Mutations in a minibinder against a flavin reductase family protein

The target was a flavin reductase family protein from a Bacillota bacterium.

Target sequence: MLRALDHPYAYAQLVADRLKKGIMVVSVDQNGKPNVMAASWGFFGYQWSRPVYIVPVQPPRYTHGLIAQSGEFVISVQPESMDDDMLFSGACSGRDVDKFQARGLTPVAMPIPGFKTPGISGALLHLACRVIHTAGAKPLSPHTFFFGEIVGAYADALP

Starting binder sequence: SDDINMNYFPKSEKTGKDVIAVLLKSEKGLSFFRLETDKPDEIRESIKTMTVDEAKDYLEKIKNQ

Co-folded model of the target and the binder:
């Protein structure tokens, strides 16, 4: 089962190393149906004295609308055995494809009251994030930057 | 209906090559390709004018080289 980490960045080097190739960002629609996208851009650290993960998402992406309406996302850092699932999730839209079903991915609930977005079972770890700020980056980038406070961090497939 | 979608990912640290993912969608289902290549733009330009069946044959040949 999920094991709470001592602090959100207990495995920061692992997160950074996996981010280089892409990691999985989970979001949900208003009915709780999960979607996943790949992201190879991201930032994490501290802002406003809180641990913050920042995920850039372009406005036309299905994920953008899901995060904007839910105010949540989960970073699931996948093992190498799931790297093809990560790449698949970046090659199509959840608007058109049920990615969890197509890849046989299993959602796992975050043990946080009121938090609805799952992680992906079998990932190395999960960072459960609640959006506390958004910002644009125009004219340099069309992305919306979602600033997610890490409200829970959990080991899954990590020992 | 039919669709061909390609996305770029950061270069492989092991091989130094570009990593691309291509998803082919048709009535027959989904076909997914993960490729590492020195010439990802050539692949993108080639599949741009292909049908799904043509792209599948092309990508399978590249994958097997």
């Amino acid at each position: 089962m999920l094991r709470a980490l001592d602090h959100p960045y207990a495995y920061a080097q692992l997160v950074a190393d996996r981010l280089k190739k892409g990691i999985m960002v989970v979001s949900v629609d208003q009915n709780g149906k999960p979607n996943v996208m790949a992201a190879s851009w991201g930032f994490f650290g501290y802002q406003w004295s809180r641990p913050v993960y920042i995920v850039p998402v372009q406005p036309p992406r299905y994920t953008h609308g899901l995060i904007a309406q839910s105010g949540e996302f989960v970073i699931s850092v996948q093992p190498e055995s799931m790297d093809d699932d990560m790449l698949f999730s970046g090659a199509c839209s959840g608007r058109d494809v049920d990615k969890f079903q197509a890849r046989g991915l299993t959602p796992v609930a975050m043990p946080i009251p009121g938090f609805k977005t799952p992680g992906i079972s079998g990932a190395l770890l999960h960072l459960a994030c609640r959006v506390i700020h958004t910002a644009g980056a125009k004219p340099l980038s069309p992305h919306t930057f979602f600033f997610g406070e890490i409200v829970g961090a959990y080991a899954d497939a990590l020992p | 209906s039919d669709d061909i979608n390609m996305n770029y990912f950061p270069k492989s640290e092991k091989t130094g090559k570009d990593v691309i993912a291509v998803l082919l969608k048709s009535e027959k289902g989904l076909s997914f390709f993960r490729l590492e290549t020195d010439k990802p733009d050539e692949i993108r330009e080639s599949i741009k004018t292909m049908t799904v069946d043509e792209a599948k044959d092309y990508l399978e040949k590249i994958k097997n080289q």

Every structure and effect reported here came from a computed prediction of the interface, not from measurement.

1. Changing Phe32 to Leu, in the binder's third strand, reduced predicted binding. The phenyl ring had rested against Asp84, Leu87 and Phe88 in a helical part of the target. Leucine kept the hydrophobic character but offered a smaller surface with no flat face, which probably covered this patch less well. The mutant could not be placed reliably on the target, and the starting design remained the parent sequence.

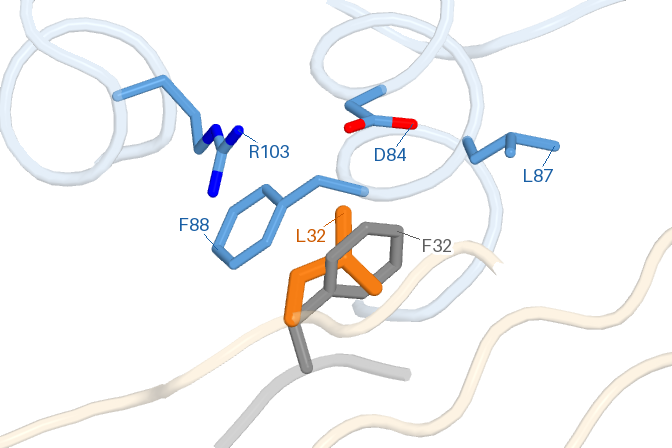
Phe32 to Leu beside target Asp84, Leu87, Phe88 and Arg103, with the old side chain in gray, the new one in orange and the target's residues in blue. Each close-up shows one of several predicted models, with close polar atoms joined by dashes; the description keeps to bonds found in a majority of the models.

2. Tyr8 to Thr in the first strand, together with Lys25 to Arg in the second, improved predicted binding. Neither tyrosine nor threonine at position 8 had a consistent partner on the target. Lys25 had only grazed Asp96 in a target loop, whereas arginine lay against it and formed a salt bridge. The longer reach of arginine and the fit of its guanidinium group to a carboxylate offered a plausible explanation, although the two mutations were not separated. Both entered the parent sequence.

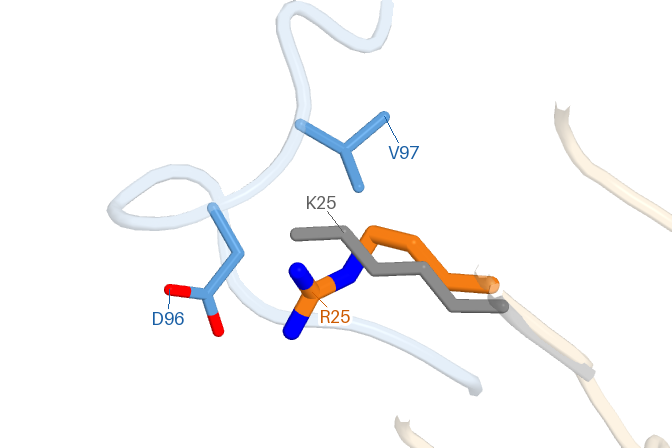
Lys25 to Arg, shown with Asp96 and Val97 of the target.

3. With Phe9 to Val in the first strand and Glu13 to Tyr in the following loop, predicted binding was greatly reduced. In the parent sequence, Phe9 touched target Ala38, Met86, Leu87 and Gly90, while Glu13 paired with the positive charge of target Lys20. The mutant gave up both a large nonpolar surface and a complementary charge, and no dependable bound arrangement emerged. This pair alone could not show how much each loss mattered, and neither mutation was kept.

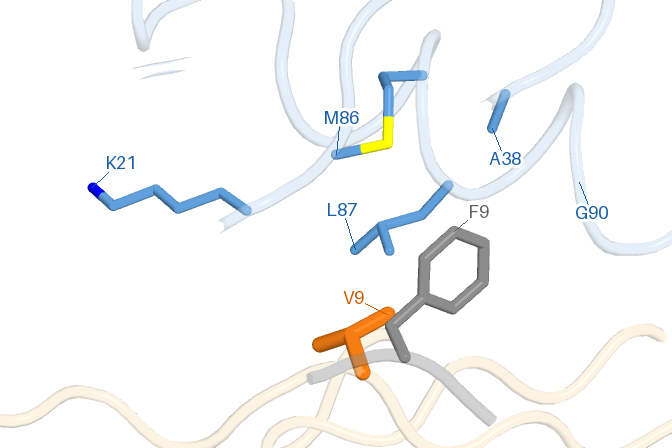
Phe9 to Val among target residues Lys21, Ala38, Met86, Leu87 and Gly90.

4. The mutation Ala21 to Met, in the second strand, sharply reduced predicted binding. The alanine methyl group had sat against target Leu87, a residue also contacted by binder Phe9, Val19, Phe32 and Arg34. So closely surrounded a site may have had no room for a long side chain, even a hydrophobic one. Crowding remained an inference because the mutant's position on the target was uncertain. Alanine was retained.

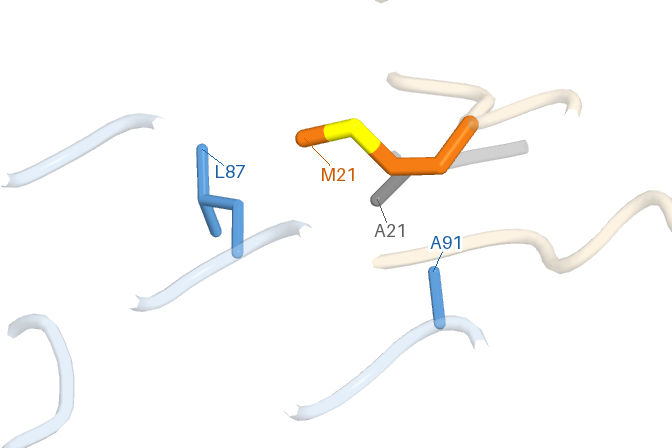
Ala21 to Met, with target Leu87 and Ala91.

5. Predicted binding was essentially unchanged by Pro10 to Asn, in the loop after the first strand. Proline had nestled against target Lys20, Lys21 and Ser40. Asparagine replaced that packing with a hydrogen bond to the backbone of Lys20, an interaction well suited to its neutral amide. One kind of contact appeared to compensate for the other, and with no clear gain, the parent sequence kept proline.

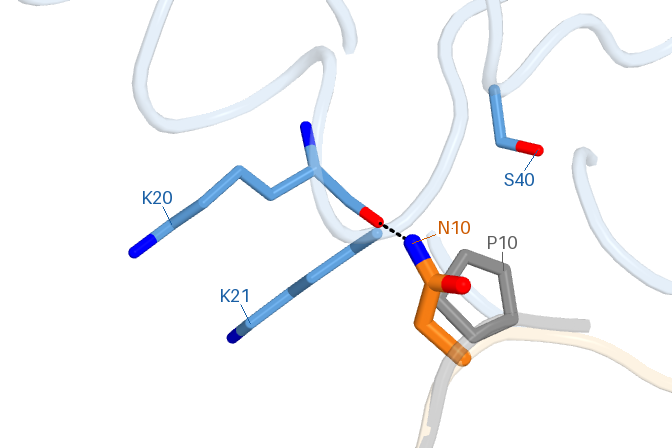
Pro10 to Asn near Lys20, Lys21 and Ser40 of the target.

6. A mutant carrying Phe32 to Ile showed a large reduction in predicted binding and was set aside. Its modelled complex was too uncertain to show what replaced the ring's contacts with target Asp84, Leu87 and Phe88. Isoleucine is hydrophobic and generally sits well in a strand, but it branches close to the backbone and lacks the reach of a phenyl ring. Taken with the leucine mutant, it suggested that this position needed a particular size and shape as well as a nonpolar surface.

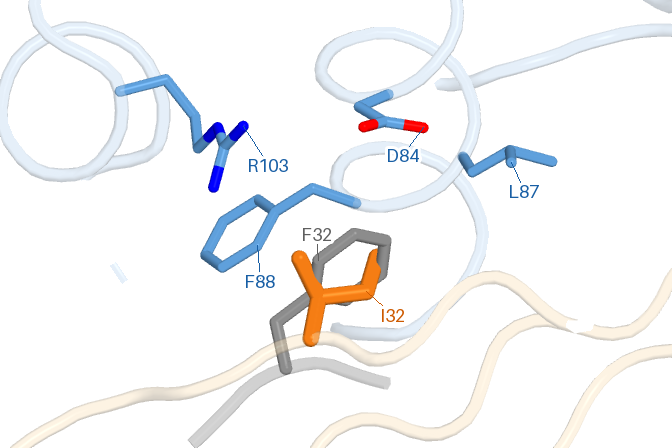
Phe32 to Ile, with target Asp84, Leu87, Phe88 and Arg103.

7. Phe9 to Val, this time alone, greatly reduced predicted binding and left no trustworthy placement of the binder. Valine was probably too short to span the surface that phenylalanine had covered, from Ala38 in a target strand to the helical Met86, Leu87 and Gly90. The mutation was thus sufficient for a large loss even with binder Glu13 intact, though the separate effect of Glu13 to Tyr remained unknown. Phe9 stayed in the parent sequence.

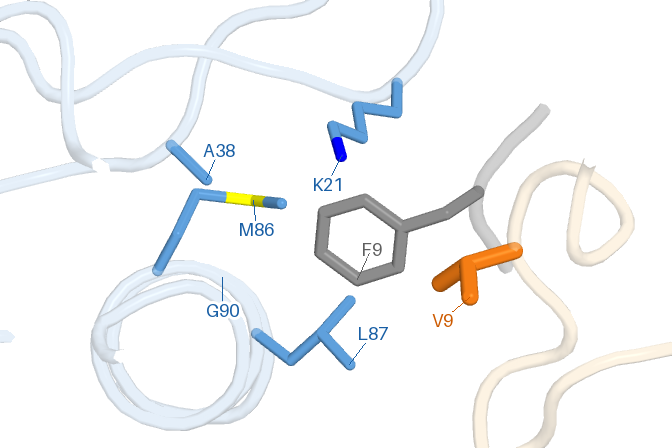
Phe9 to Val, shown with Lys21, Ala38, Met86, Leu87 and Gly90 of the target.

8. In the first strand, Asn7 to Gln improved predicted binding. Asparagine had made a hydrogen bond to the backbone of target Gly90, and glutamine instead packed against that residue. Glycine leaves its backbone accessible, and an extra methylene group may have let the binder's side chain settle more comfortably over it while keeping a polar tip. The exchange of contacts did not fully explain the gain. Gln7 was carried forward alongside Thr8 and Arg25.

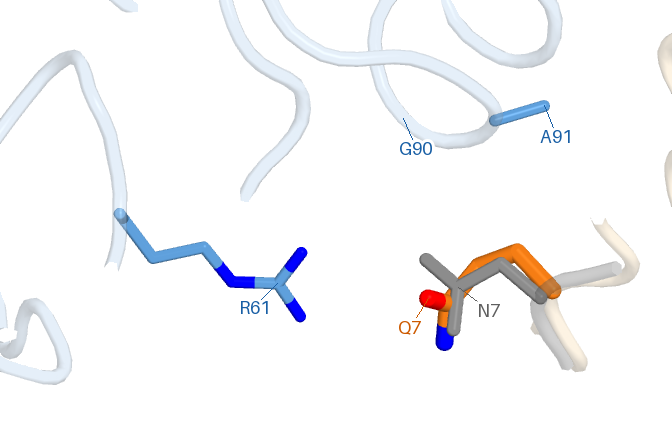
Asn7 to Gln beside target Arg61, Gly90 and Ala91.

9. Combining Arg25 to Ala with Phe32 to Met strongly reduced predicted binding. Alanine lost the salt bridge to target Asp96 and found no other lasting contact, while methionine still touched target Asp84 and Phe88 but no longer Leu87. Elsewhere, binder Asn5 lost its hydrogen bond to the backbone of target Ala91, and binder Phe9 and Pro10 parted from target Ala38 and Lys21, respectively. Binder Leu30 gained a contact with target Val97. These scattered changes suggested a shift in how the binder sat, which could not be assigned to either mutation alone. Both were discarded.

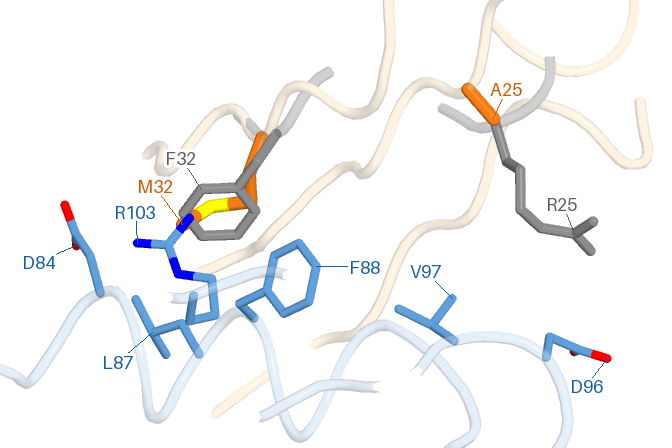
Phe32 to Met and Arg25 to Ala, with target Asp84, Leu87, Phe88, Asp96, Val97 and Arg103.

10. The loop mutation Pro10 to Asp reduced predicted binding by a wide margin. Aspartate formed a salt bridge with target Lys20, but proline's packing against target Lys20, Lys21 and Ser40 disappeared, as did the existing bridge from binder Glu13 to the same lysine. A new contact between binder Leu30 and target Val97 did not make up the difference. Since the similarly sized asparagine had been tolerated, charge was the likely difficulty: a second carboxylate seemed to displace Glu13 from its partner without adding an ion pair. Proline was kept.

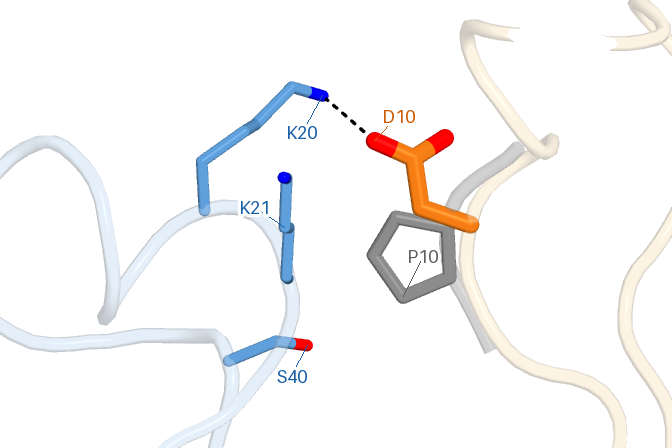
Pro10 to Asp, shown with target Lys20, Lys21 and Ser40.

11. After the mutation Phe32 to Lys, predicted binding was severely reduced. A lysine might in principle have paired with target Asp84, but no reliable complex was obtained to support such a contact. The ring's other target partners, Leu87 and Phe88, were nonpolar, and a thin, flexible chain with a charged end was probably a poor cover for them. The parent sequence stayed as it was.

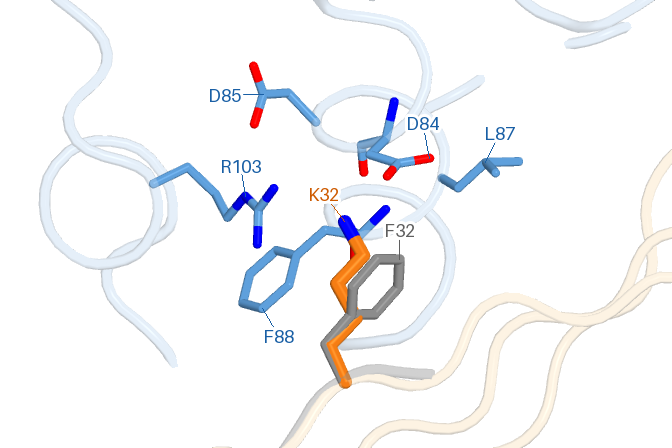
Phe32 to Lys, overlaid on the pose of the parent sequence, with target Asp84, Asp85, Leu87, Phe88 and Arg103.

12. Arg34 to His, in the third strand, brought a large reduction in predicted binding. Arginine had formed a salt bridge with target Asp84 and leaned on target Leu87. Histidine touched both and made a hydrogen bond to Asp84, but this shorter, mostly neutral side chain apparently could not stand in for the ion pair. The salt bridge from binder Arg25 to target Asp96 also vanished, along with the contact between binder Leu30 and target Phe88, so the cost may have extended beyond the mutated site. Arg34 was retained.

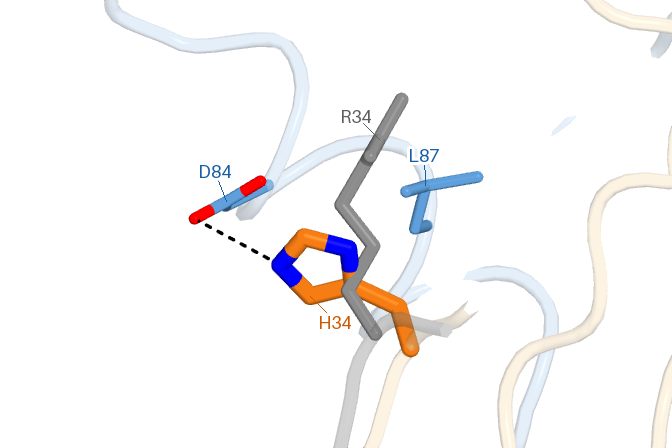
Arg34 to His beside Asp84 and Leu87 of the target.

13. Changing Leu23 to Val, in the second strand, improved predicted binding. Valine touched the same target residues that leucine had in the parent sequence: Phe88, Ala91 and Cys92. Binder Leu30 gained packing against target Val97, while binder Asn5 lost its hydrogen bond to the backbone of target Ala91. The compact valine, which favors strand conformations, may have allowed a closer fit. The Val97 contact was not a sufficient explanation, having also appeared in two mutants that fared much worse. Val23 joined the parent sequence.

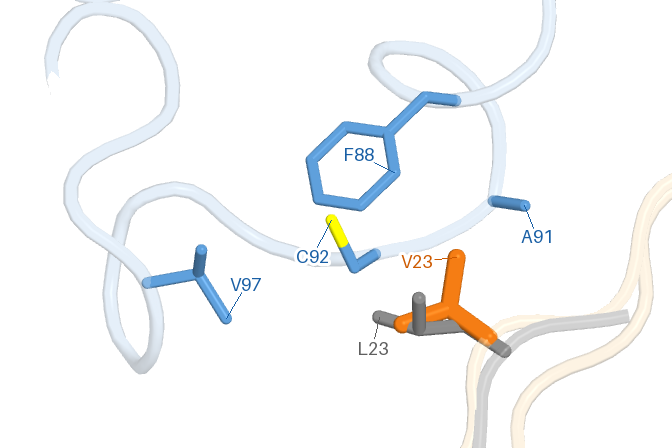
Leu23 to Val among target residues Phe88, Ala91, Cys92 and Val97.

14. Two third-strand mutations, Phe32 to Tyr and Arg34 to His, together greatly reduced predicted binding. The original residues had both contacted target Asp84 and Leu87, with Phe32 also reaching target Phe88, but the mutant could not be positioned with any certainty. Tyrosine preserved the ring and added a hydroxyl group that might have been awkward to bury. However, the histidine mutation had already caused a large loss alone, so the result gave no separate verdict on tyrosine. Neither was adopted.

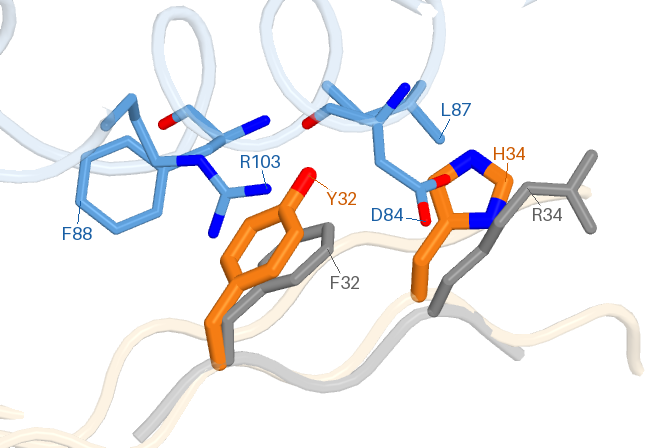
Phe32 to Tyr and Arg34 to His, superimposed on the pose of the parent sequence, with target Asp84, Leu87, Phe88 and Arg103.

15. With Phe9 to Leu in the first strand, predicted binding was sharply reduced. Leucine came closer to phenylalanine in size than valine had, yet this mutant also lacked a credible bound position. The two substitutions together suggested that the surface formed by target Ala38, Met86, Leu87 and Gly90 called for the length and flat face of the ring. Phenylalanine remained in place.

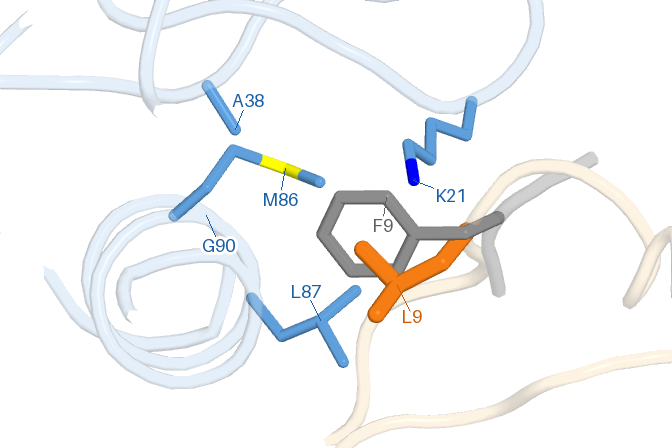
Phe9 to Leu, overlaid on the pose of the parent sequence, with target Lys21, Ala38, Met86, Leu87 and Gly90.

16. A mutant pairing Gln7 to Arg with Phe32 to His had strongly reduced predicted binding. In the parent sequence as it then stood, Gln7 lay over target Gly90 and Ala91 and made a hydrogen bond to target Arg61. Arginine kept the packing and formed hydrogen bonds to the target backbone at Ala38 and Gly90, but brought its positive charge close to that of Arg61. At position 32, the smaller, more polar histidine ring touched target Asp84 and Phe88 and lost Leu87. Charge repulsion, poorer packing or both could have been responsible, and the pair was dropped.

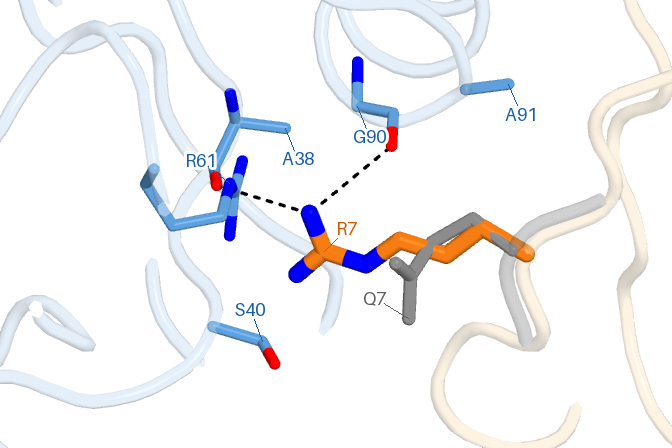
Gln7 to Arg, shown with target Ala38, Ser40, Arg61, Gly90 and Ala91.

17. The mutation Phe32 to Pro greatly reduced predicted binding. Proline stayed in touch with target Phe88 but reached neither Asp84 nor Leu87. Besides being much smaller than phenylalanine, it lacks a backbone amide hydrogen and restricts the chain's conformation, so it may also have disturbed the binder's third strand. The parent sequence kept Phe32.

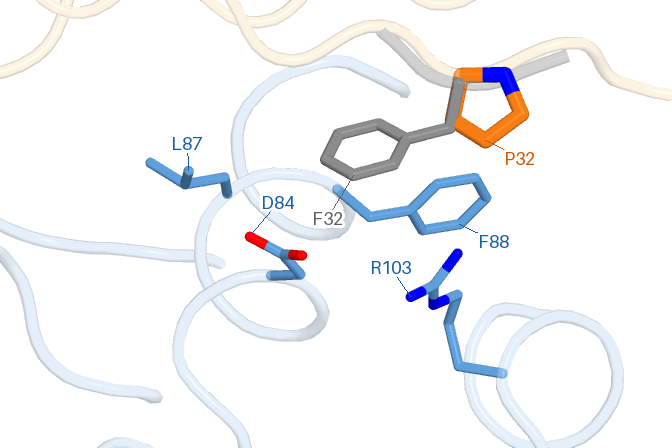
Phe32 to Pro beside target Asp84, Leu87, Phe88 and Arg103.

The best design overall was mutant 13, which carried Asn7 to Gln, Tyr8 to Thr, Leu23 to Val and Lys25 to Arg. Its predicted binding was greatly improved over that of the starting design, and its interface was modelled with confidence.

Final binder sequence: SDDINMQTFPKSEKTGKDVIAVVLRSEKGLSFFRLETDKPDEIRESIKTMTVDEAKDYLEKIKNQ

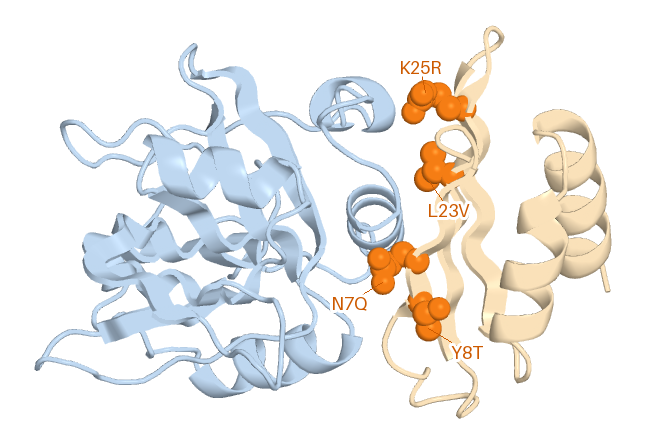
The whole final complex, with the target in pale blue, the binder in pale orange and the side chains that differ from the start as orange spheres.

Against this target, the predictions favored a closely fitted hydrophobic face around target Leu87 and Phe88. On the binder, that meant phenylalanine at positions 9 and 32, a small alanine at 21 and a compact valine at 23, with further packing from the unmutated Val19 and Leu30. Around this face they favored complementary charges: binder Arg34 opposite target Asp84 and, on evidence that did not isolate them, binder Arg25 opposite target Asp96 and binder Glu13 opposite target Lys20. Neutral glutamine suited position 7, over target Gly90 and beside Arg61, while position 10 accepted either proline or asparagine.

The predictions argued against smaller aliphatic side chains at binder positions 9 and 32, lysine or proline at 32, a long side chain at 21, a negative charge at 10 and histidine at 34. A positive charge at 7, close to target Arg61, was also suspect, although it was tried only in combination. New hydrogen bonds or salt bridges brought no predicted gain when they came at the expense of established packing or ion pairs.